Interviewer: What is the target, and where does the binder sit?

Designer: It is a YqcC-like domain-containing protein from Oceanospirillum. An 81-residue minibinder lays two helices against a mostly helical, glutamine-rich face. All structures here are computed rather than measured, as is every verdict on whether binding rises, falls or holds.

Interviewer: The target sequence is: MISAYWIYFYGGFVSQSIQVQQLLEQLIIALQQERLWLSEPPPVEAFNSTEPFCIDTMNFVQWLQFVFIARMQALLDAKVNLPTNASITPLAEEYFRMNGIKAPQVMEVLARLEQCLAQG

The starting binder, our first incumbent, is: QSALQALYENYAETLNRLFDELIARLEELQEQFKASSDPDEKDRLIREFELEESKYEKERKKLRREYEKQLEELEKEAKSQ

Modelled complex:
């Protein structure tokens, strides 16, 4: 596996956005490889949640695919600042443990993405 | 090894290679920027950074479109048996 350990070569937004874009692609692939990628979105009303992580209307994998990845891609496309404190890894770990799901590649990519975002 | 698994692996490998190539080019430009005291050369290097970034984004978007099309074709074949 060619390394996804690349750290920023430049200080600043440009290097972070390129690395985050790469990590989002890797996250999508990891979700597909570990059979967590969903073919259909939740109902439109689920996106109206005001709770953190849409916890009242979606499970974690639905939120990750249809809210987080979509939002991150939109921010990258608009070339605006990315969030700097996304504590996703604890929620992912709890969800996978509670549901008996083994997703080591997804967990690895999420950890790297969280670290990359924290440096912003 | 299924056709689907091969598709995932090919896409991941190609994306990683594209990214590694970008990083290598940016590292080379960064070293030249740090070594230069010529403002005109520094301006040229900034434009080269921007060009390399733009080329990467264009190629990445093309790769994703091709990947999504191939996924759709494989999913369609799997359902048709």
């Amino acid at each position: 596996m060619i390394s996804a350990y690349w750290i920023y070569f430049y200080g600043g937004f440009v290097s972070q956005s390129i690395q985050v874009q790469q990590l989002l692609e890797q996250l999508i692939i990891a979700l597909q490889q570990e059979r967590l990628w969903l073919s259909e979105p939740p109902p439109v009303e689920a996106f109206n949640s005001t709770e953190p992580f849409c916890i009242d209307t979606m499970n974690f994998v639905q939120w990750l695919q249809f809210v987080f990845i979509a939002r991150m891609q939109a921010l990258l496309d608009a070339k605006v600042n990315l969030p700097t404190n996304a504590s996703i890894t604890p929620l992912a770990e709890e969800y996978f443990r509670m549901n008996g799901i083994k997703a080591p590649q997804v967990m690895e990519v999420l950890a790297r993405l969280e670290q990359c975002l924290a440096q912003g | 090894q299924s056709a689907l698994q091969a598709l995932y692996e090919n896409y991941a490998e190609t994306l990683n290679r594209l990214f590694d190539e970008l990083i290598a080019r940016l590292e080379e430009l960064q070293e030249q920027f740090k070594a230069s005291s010529d403002p005109d050369e520094k301006d040229r290097l900034i434009r080269e950074f921007e060009l390399e970034e733009s080329k990467y984004e264009k190629e990445r978007k093309k790769l994703r479109r091709e990947y999504e099309k191939q996924l759709e074709e494989l999913e369609k074949e799997a359902k048709s048996q």

Take binder Gln30 to Glu with Arg64 to Leu. Gln30 grazes target Phe9, while Arg64 forms a salt bridge with target Glu25 and a hydrogen bond to Gln73. Favourable or unfavourable?

Designer: Strongly unfavourable in the prediction, with no reliable placement of the binder. Leucine cannot make arginine's polar contacts, a plausible cause, though this pair doesn't separate the mutations.

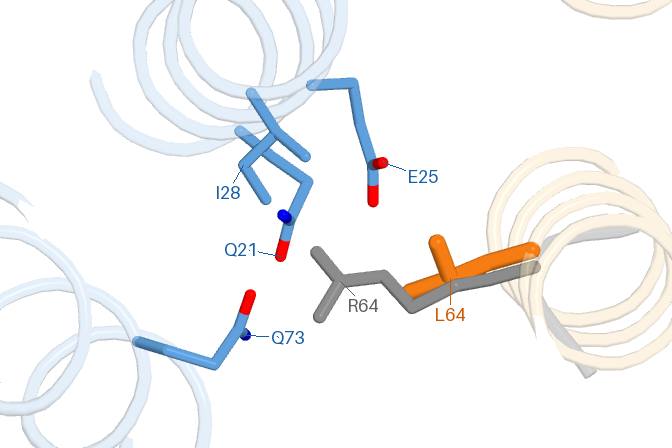
Binder Arg64 to Leu is overlaid on the incumbent near target Glu25 and Gln73, with the old side chain gray, the new one orange and target residues blue. Throughout, dashed lines are the polar contacts of just the one model drawn; only those that persist from model to model count as bonds in the text.

Interviewer: Binder Arg60 packs against and hydrogen-bonds to target Gln21, and pairs with Glu25. How would you classify Arg60 to Gln?

Designer: As predicted to reduce affinity. Glutamine still touches Gln21 and hydrogen-bonds to Glu25. The binder shifts, its Glu57 and Lys61 forming salt bridges with target Lys79 and Asp77, but these apparently don't replace the charge pairing at Glu25.

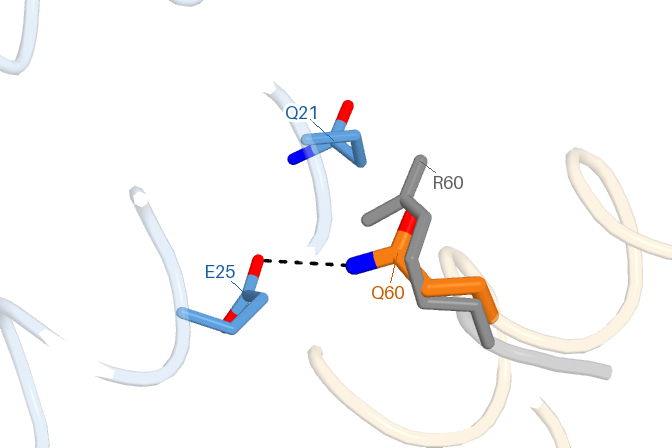
Binder Arg60 to Gln is shown with target Gln21 and Glu25.

Interviewer: Suppose binder Asn16, which hydrogen-bonds to target Gln22 and Gln26, goes to Ile, and Arg64, the partner of target Glu25 and Gln73, to Lys. Gain, loss or no real change?

Designer: A large predicted loss, without a dependable pose. Isoleucine lacks the hydrogen-bonding amide, and lysine keeps the charge but not arginine's branched head. Either could be responsible.

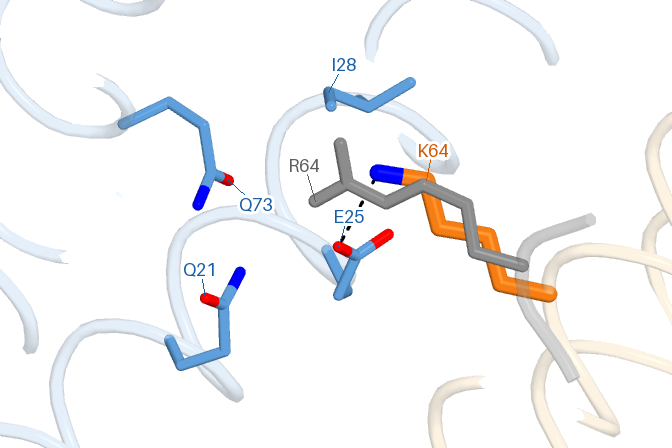
Binder Arg64 to Lys is shown with target Glu25 and Gln73.

Interviewer: Binder Leu15 rests against target Glu25, and Leu22 skims target Ile18. Any penalty from changing both to Phe?

Designer: Yes, a heavy computed penalty, and no convincing complex emerges. The rings may crowd the target helix, but neither can be blamed individually.

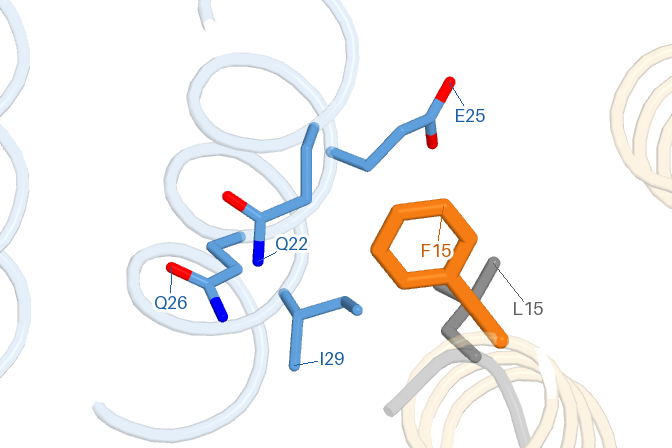
Binder Leu15 to Phe is shown with target Gln22, Glu25, Gln26 and Ile29.

Interviewer: Is binder Arg64 to Leu favourable alone, at the position contacting target Glu25 and Gln73?

Designer: It is predicted to be very unfavourable. This mutation by itself leaves the pose uncertain, suggesting that the arginine's salt bridge and hydrogen bond anchor the binder's second helix.

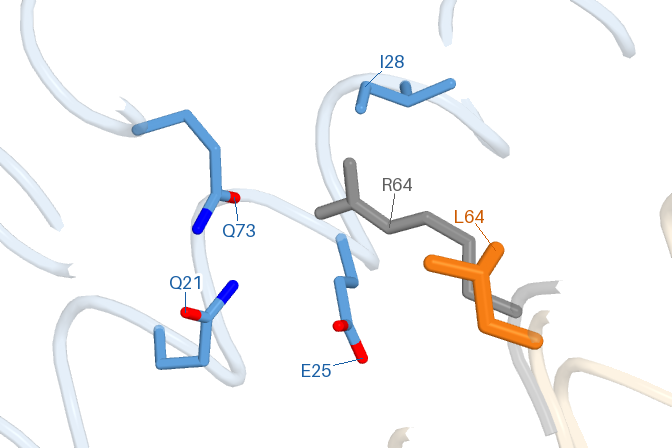
Binder Arg64 to Leu is shown with target Gln21, Glu25, Ile28 and Gln73.

Interviewer: Binder Glu9 just brushes target Gln33. Does Glu9 to Tyr enhance affinity, reduce it or leave it alone?

Designer: It reduces predicted affinity. Tyrosine makes the same marginal contact, so the contacts don't explain the decline.

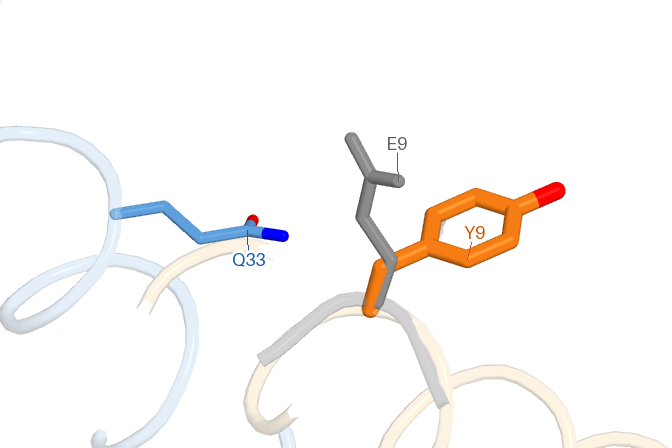
Binder Glu9 to Tyr is shown with target Gln33.

Interviewer: Say we make binder Phe49 to Tyr and Glu57 to Leu. Phe49 has no consistent partner on the target, and Glu57 hardly reaches target Gln21. Gain or loss?

Designer: A large computed loss, with the binding position unresolved. Such sparse original contacts offer no explanation, nor a way to apportion blame.

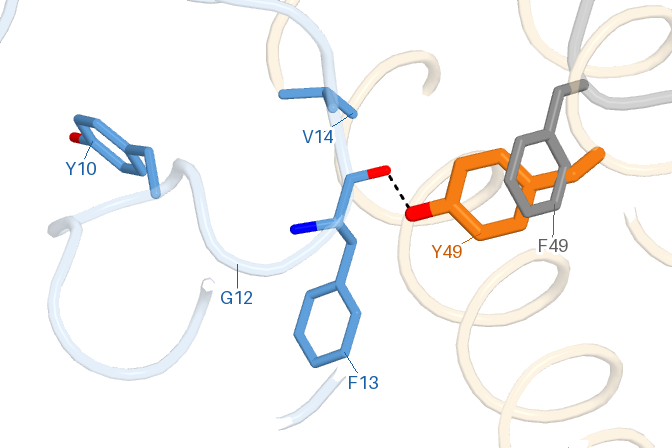
Binder Phe49 to Tyr is shown with target Tyr10, Gly12, Phe13 and Val14.

Interviewer: Binder Tyr11 hydrogen-bonds to target Glu25 and lies against Ile29. Any penalty from Tyr11 to Trp?

Designer: Yes, a severe one is predicted, and the mutant has no trustworthy pose. Tryptophan is bulkier and lacks the hydroxyl, so it probably cannot satisfy both partners as tyrosine does.

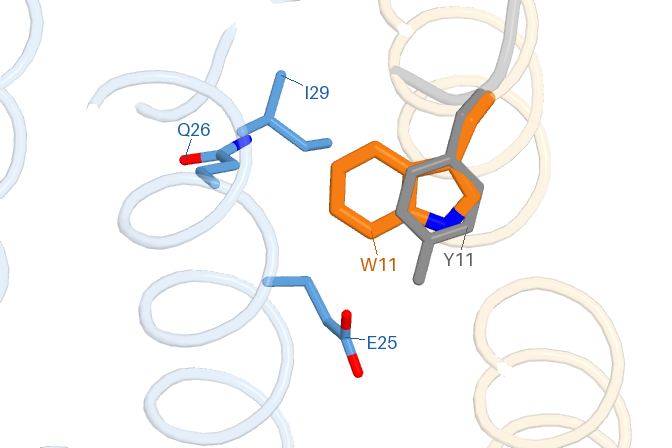
Binder Tyr11 to Trp is overlaid on the incumbent near target Glu25 and Ile29.

Interviewer: Is binder Phe49 to Glu favourable or unfavourable, given that the ring makes no lasting target contact?

Designer: Neither; it looks neutral in the prediction, so the incumbent stays. Glutamate also finds no regular partner, though the pose moves and binder Leu26 meets target Phe13. The ring seems dispensable.

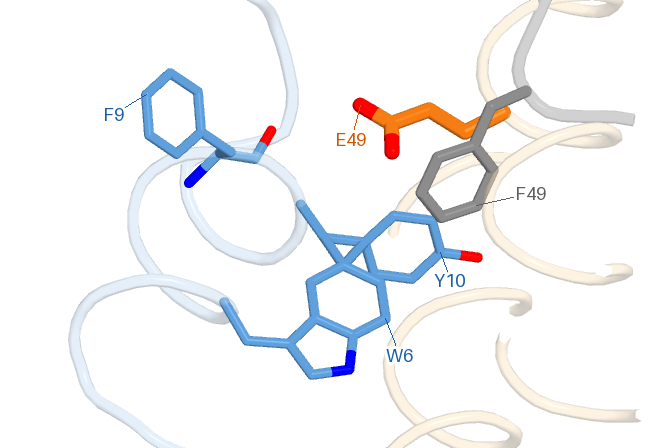
Binder Phe49 to Glu is shown with target Trp6, Phe9 and Tyr10.

Interviewer: Binder Ala12 sits against target Ile29. How do you classify Ala12 to Val?

Designer: As sharply affinity-reducing in the model, with no reliable docking. The helices probably approach too closely here for valine's extra methyl groups.

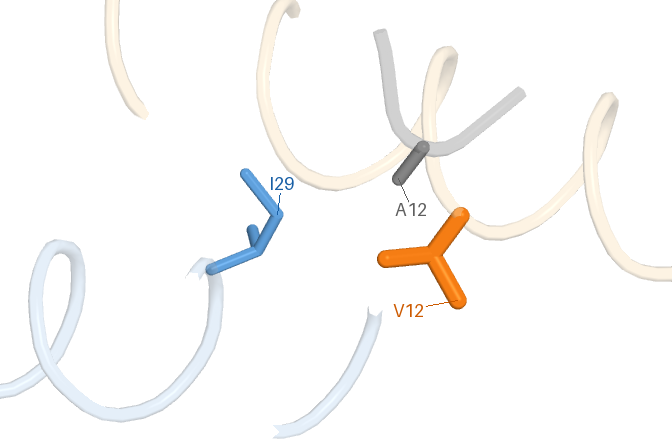
Binder Ala12 to Val is shown with target Ile29.

Interviewer: Imagine binder Tyr11 to Asp, replacing the side chain that spans target Glu25 and Ile29. Gain, loss or no change?

Designer: A large predicted loss. Aspartate scarcely reaches Ile29 and loses the bond to Glu25, whose like charge probably repels it. The binder shifts, bringing its Leu26 onto target Phe13 and its Phe33 and Ile46 onto target Ile7, while its Arg64 loses the bond to target Gln73.

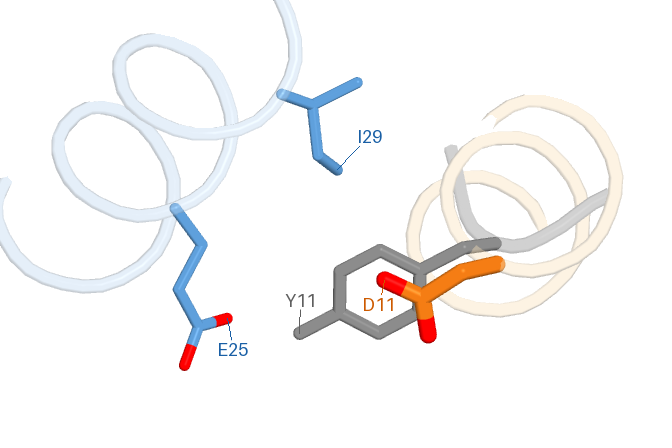
Binder Tyr11 to Asp is shown with target Glu25 and Ile29.

Interviewer: Any penalty from binder Leu15 to His with Arg64 to Lys? Both original residues contact target Glu25, and the arginine also bonds to Gln73.

Designer: Yes, a large computed penalty, with no settled pose. Histidine may pack poorly, or lysine may miss arginine's hydrogen-bond geometry. Both mutants containing this lysine fare badly, but neither isolates it.

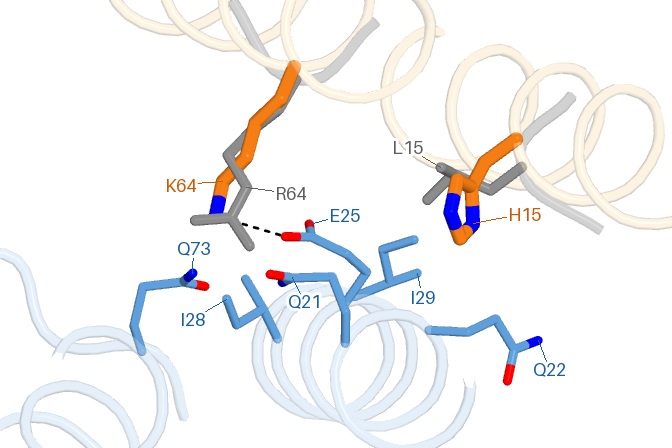
Binder Leu15 to His and Arg64 to Lys are shown with target Gln22, Glu25, Ile29 and Gln73.

Interviewer: Binder Leu71 lightly touches target Gln32. Is Leu71 to Phe favourable or unfavourable?

Designer: Unfavourable, by prediction. The ring only grazes target Gln32 and Trp37, and binder Arg64 adds packing against target Glu25. Those contacts leave the decline unexplained.

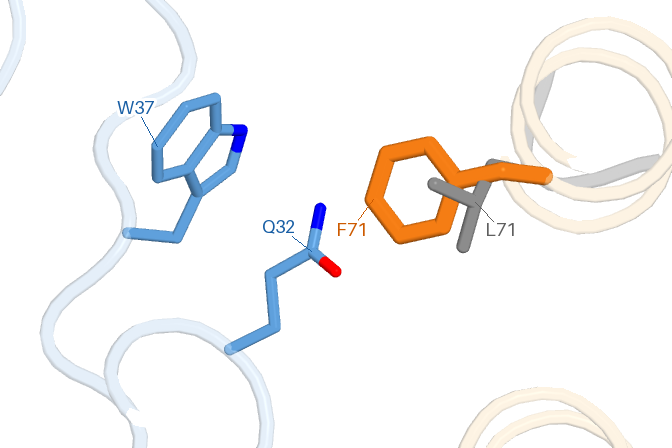
Binder Leu71 to Phe is shown with target Gln32 and Trp37.

Interviewer: Binder Tyr8 lies across target Gln32 and Gln33. Which class does Tyr8 to Ile fall into?

Designer: Affinity-enhancing, as modelled, and this mutant becomes the incumbent. Isoleucine keeps both contacts. A compact aliphatic group may fit the glutamines' methylene groups better than the ring does.

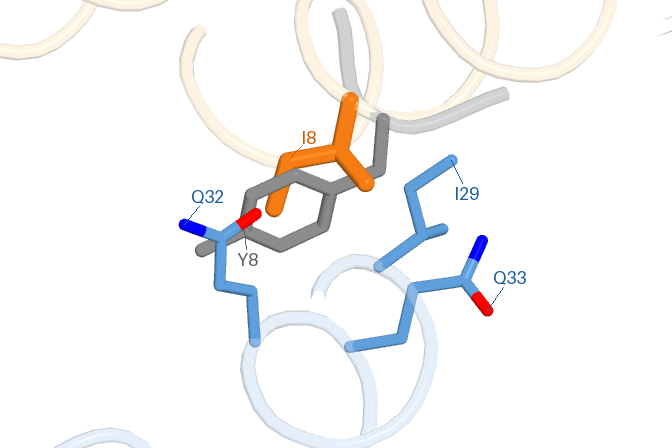
Binder Tyr8 to Ile is shown with target Ile29, Gln32 and Gln33.

Interviewer: Say we add binder Asn10 to Ser, where asparagine has no persistent target contact. Gain or loss?

Designer: No real change is predicted, so it isn't kept. Serine doesn't engage the target either, which probably explains the indifference.

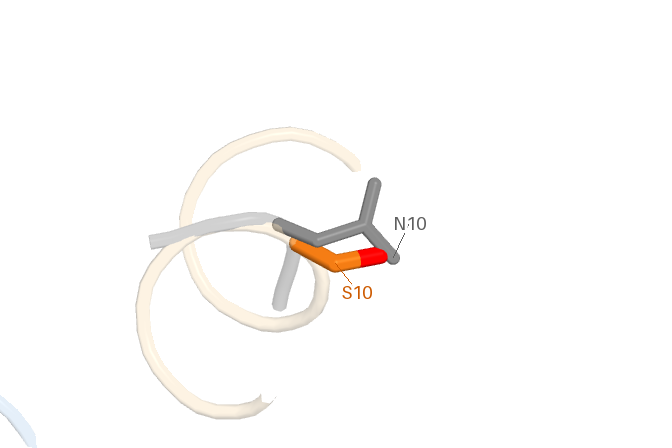
Binder Asn10 to Ser is shown, with no target residue close enough to draw.

Interviewer: Any penalty from binder Leu22 to Thr with Lys34 to Ala? Leu22 skims target Ile18, and Lys34 has no regular target partner.

Designer: None; it's a predicted bonus, and both join Ile8 in the incumbent. Neither new residue holds a target contact, and binder Tyr56 loses its hydrogen bond to target Gln22. The contacts don't account for the gain, and neither mutation can take sole credit.

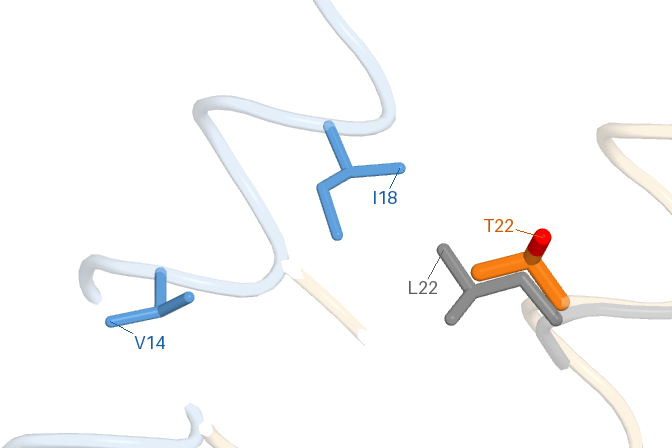
Binder Leu22 to Thr is shown with target Val14 and Ile18.

Interviewer: In this incumbent, binder Ile46 leans on target Trp6. Is Ile46 to Trp favourable or unfavourable?

Designer: Neither in the prediction, so isoleucine stays. Tryptophan lies against target Tyr5 and Phe9 instead, and binder Asn16 regains a hydrogen bond to target Gln26. It looks like an even trade.

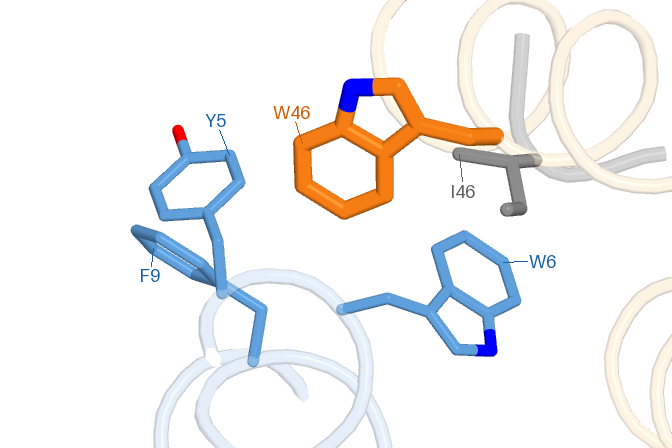
Binder Ile46 to Trp is shown with target Tyr5, Trp6 and Phe9.

Interviewer: Binder Tyr11 still bonds to target Glu25 and covers Ile29. How would you classify Tyr11 to Leu?

Designer: It is predicted to reduce affinity and isn't kept. Leucine retains the Ile29 packing but not the Glu25 bond. Binder Arg64 loses its bond to target Gln73, although binder Asn16 and Phe49 pick up target Gln26 and Val14, respectively. Together with tryptophan and aspartate, this suggests the position needs both packing and a well-placed hydroxyl.

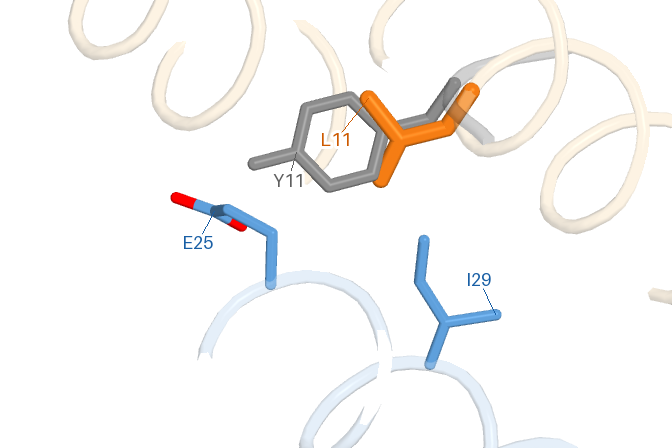
Binder Tyr11 to Leu is shown with target Glu25 and Ile29.

Interviewer: Suppose we make binder Leu15 to Val, where leucine rests against target Glu25. Gain, loss or no real change?

Designer: A predicted gain, making it the incumbent. Valine still packs against Glu25. Being smaller, it may leave that glutamate more room to meet its polar partners. That would fit the poor showing of phenylalanine and histidine here, though both came with other mutations.

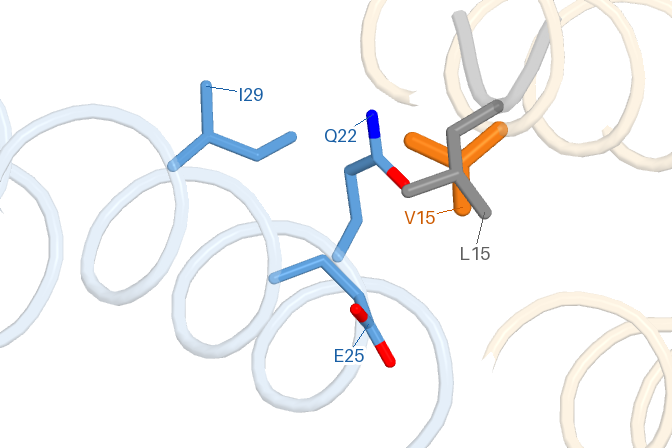
Binder Leu15 to Val is shown with target Gln22, Glu25 and Ile29.

Interviewer: Which design is best overall?

Designer: The one carrying Tyr8 to Ile, Leu15 to Val, Leu22 to Thr and Lys34 to Ala. It is predicted to be far better than the start, with a confidently modelled interface.

Its sequence is: QSALQALIENYAETVNRLFDETIARLEELQEQFAASSDPDEKDRLIREFELEESKYEKERKKLRREYEKQLEELEKEAKSQ

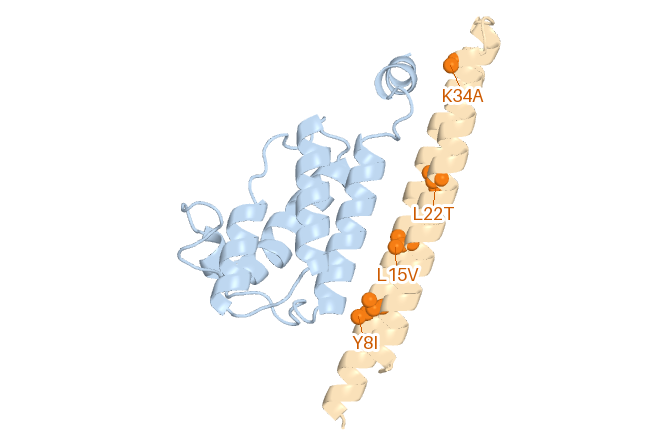
The final complex shows the target in pale blue and the binder in pale orange, with side chains that differ from the start as orange spheres.

Interviewer: So what does this target want from a binder?

Designer: The predictions favour surrounding target Glu25 with salt bridges from binder Arg60 and Arg64, a hydrogen bond from Tyr11 and compact packing from Val15. Those arginines also hydrogen-bond to target Gln21 and Gln73, respectively. Binder position 12 does better with small alanine than valine against target Ile29, and position 8 with isoleucine than tyrosine against target Gln32 and Gln33.

Around that centre, binder Asn16 and Tyr67 hydrogen-bond to target Gln22 and Gln32, binder Phe19 and Tyr56 cover target Ile18, and binder Phe33 meets target Ile7, though no mutant isolates their contributions.

The predictions argue against removing either arginine's charge, replacing Tyr11 or crowding the binder's first helix where it faces the target. They also give no reward for new aromatic rings at peripheral binder positions 9, 46 and 71. They favour keeping the polar network around target Glu25 intact, with compact nonpolar side chains beside it.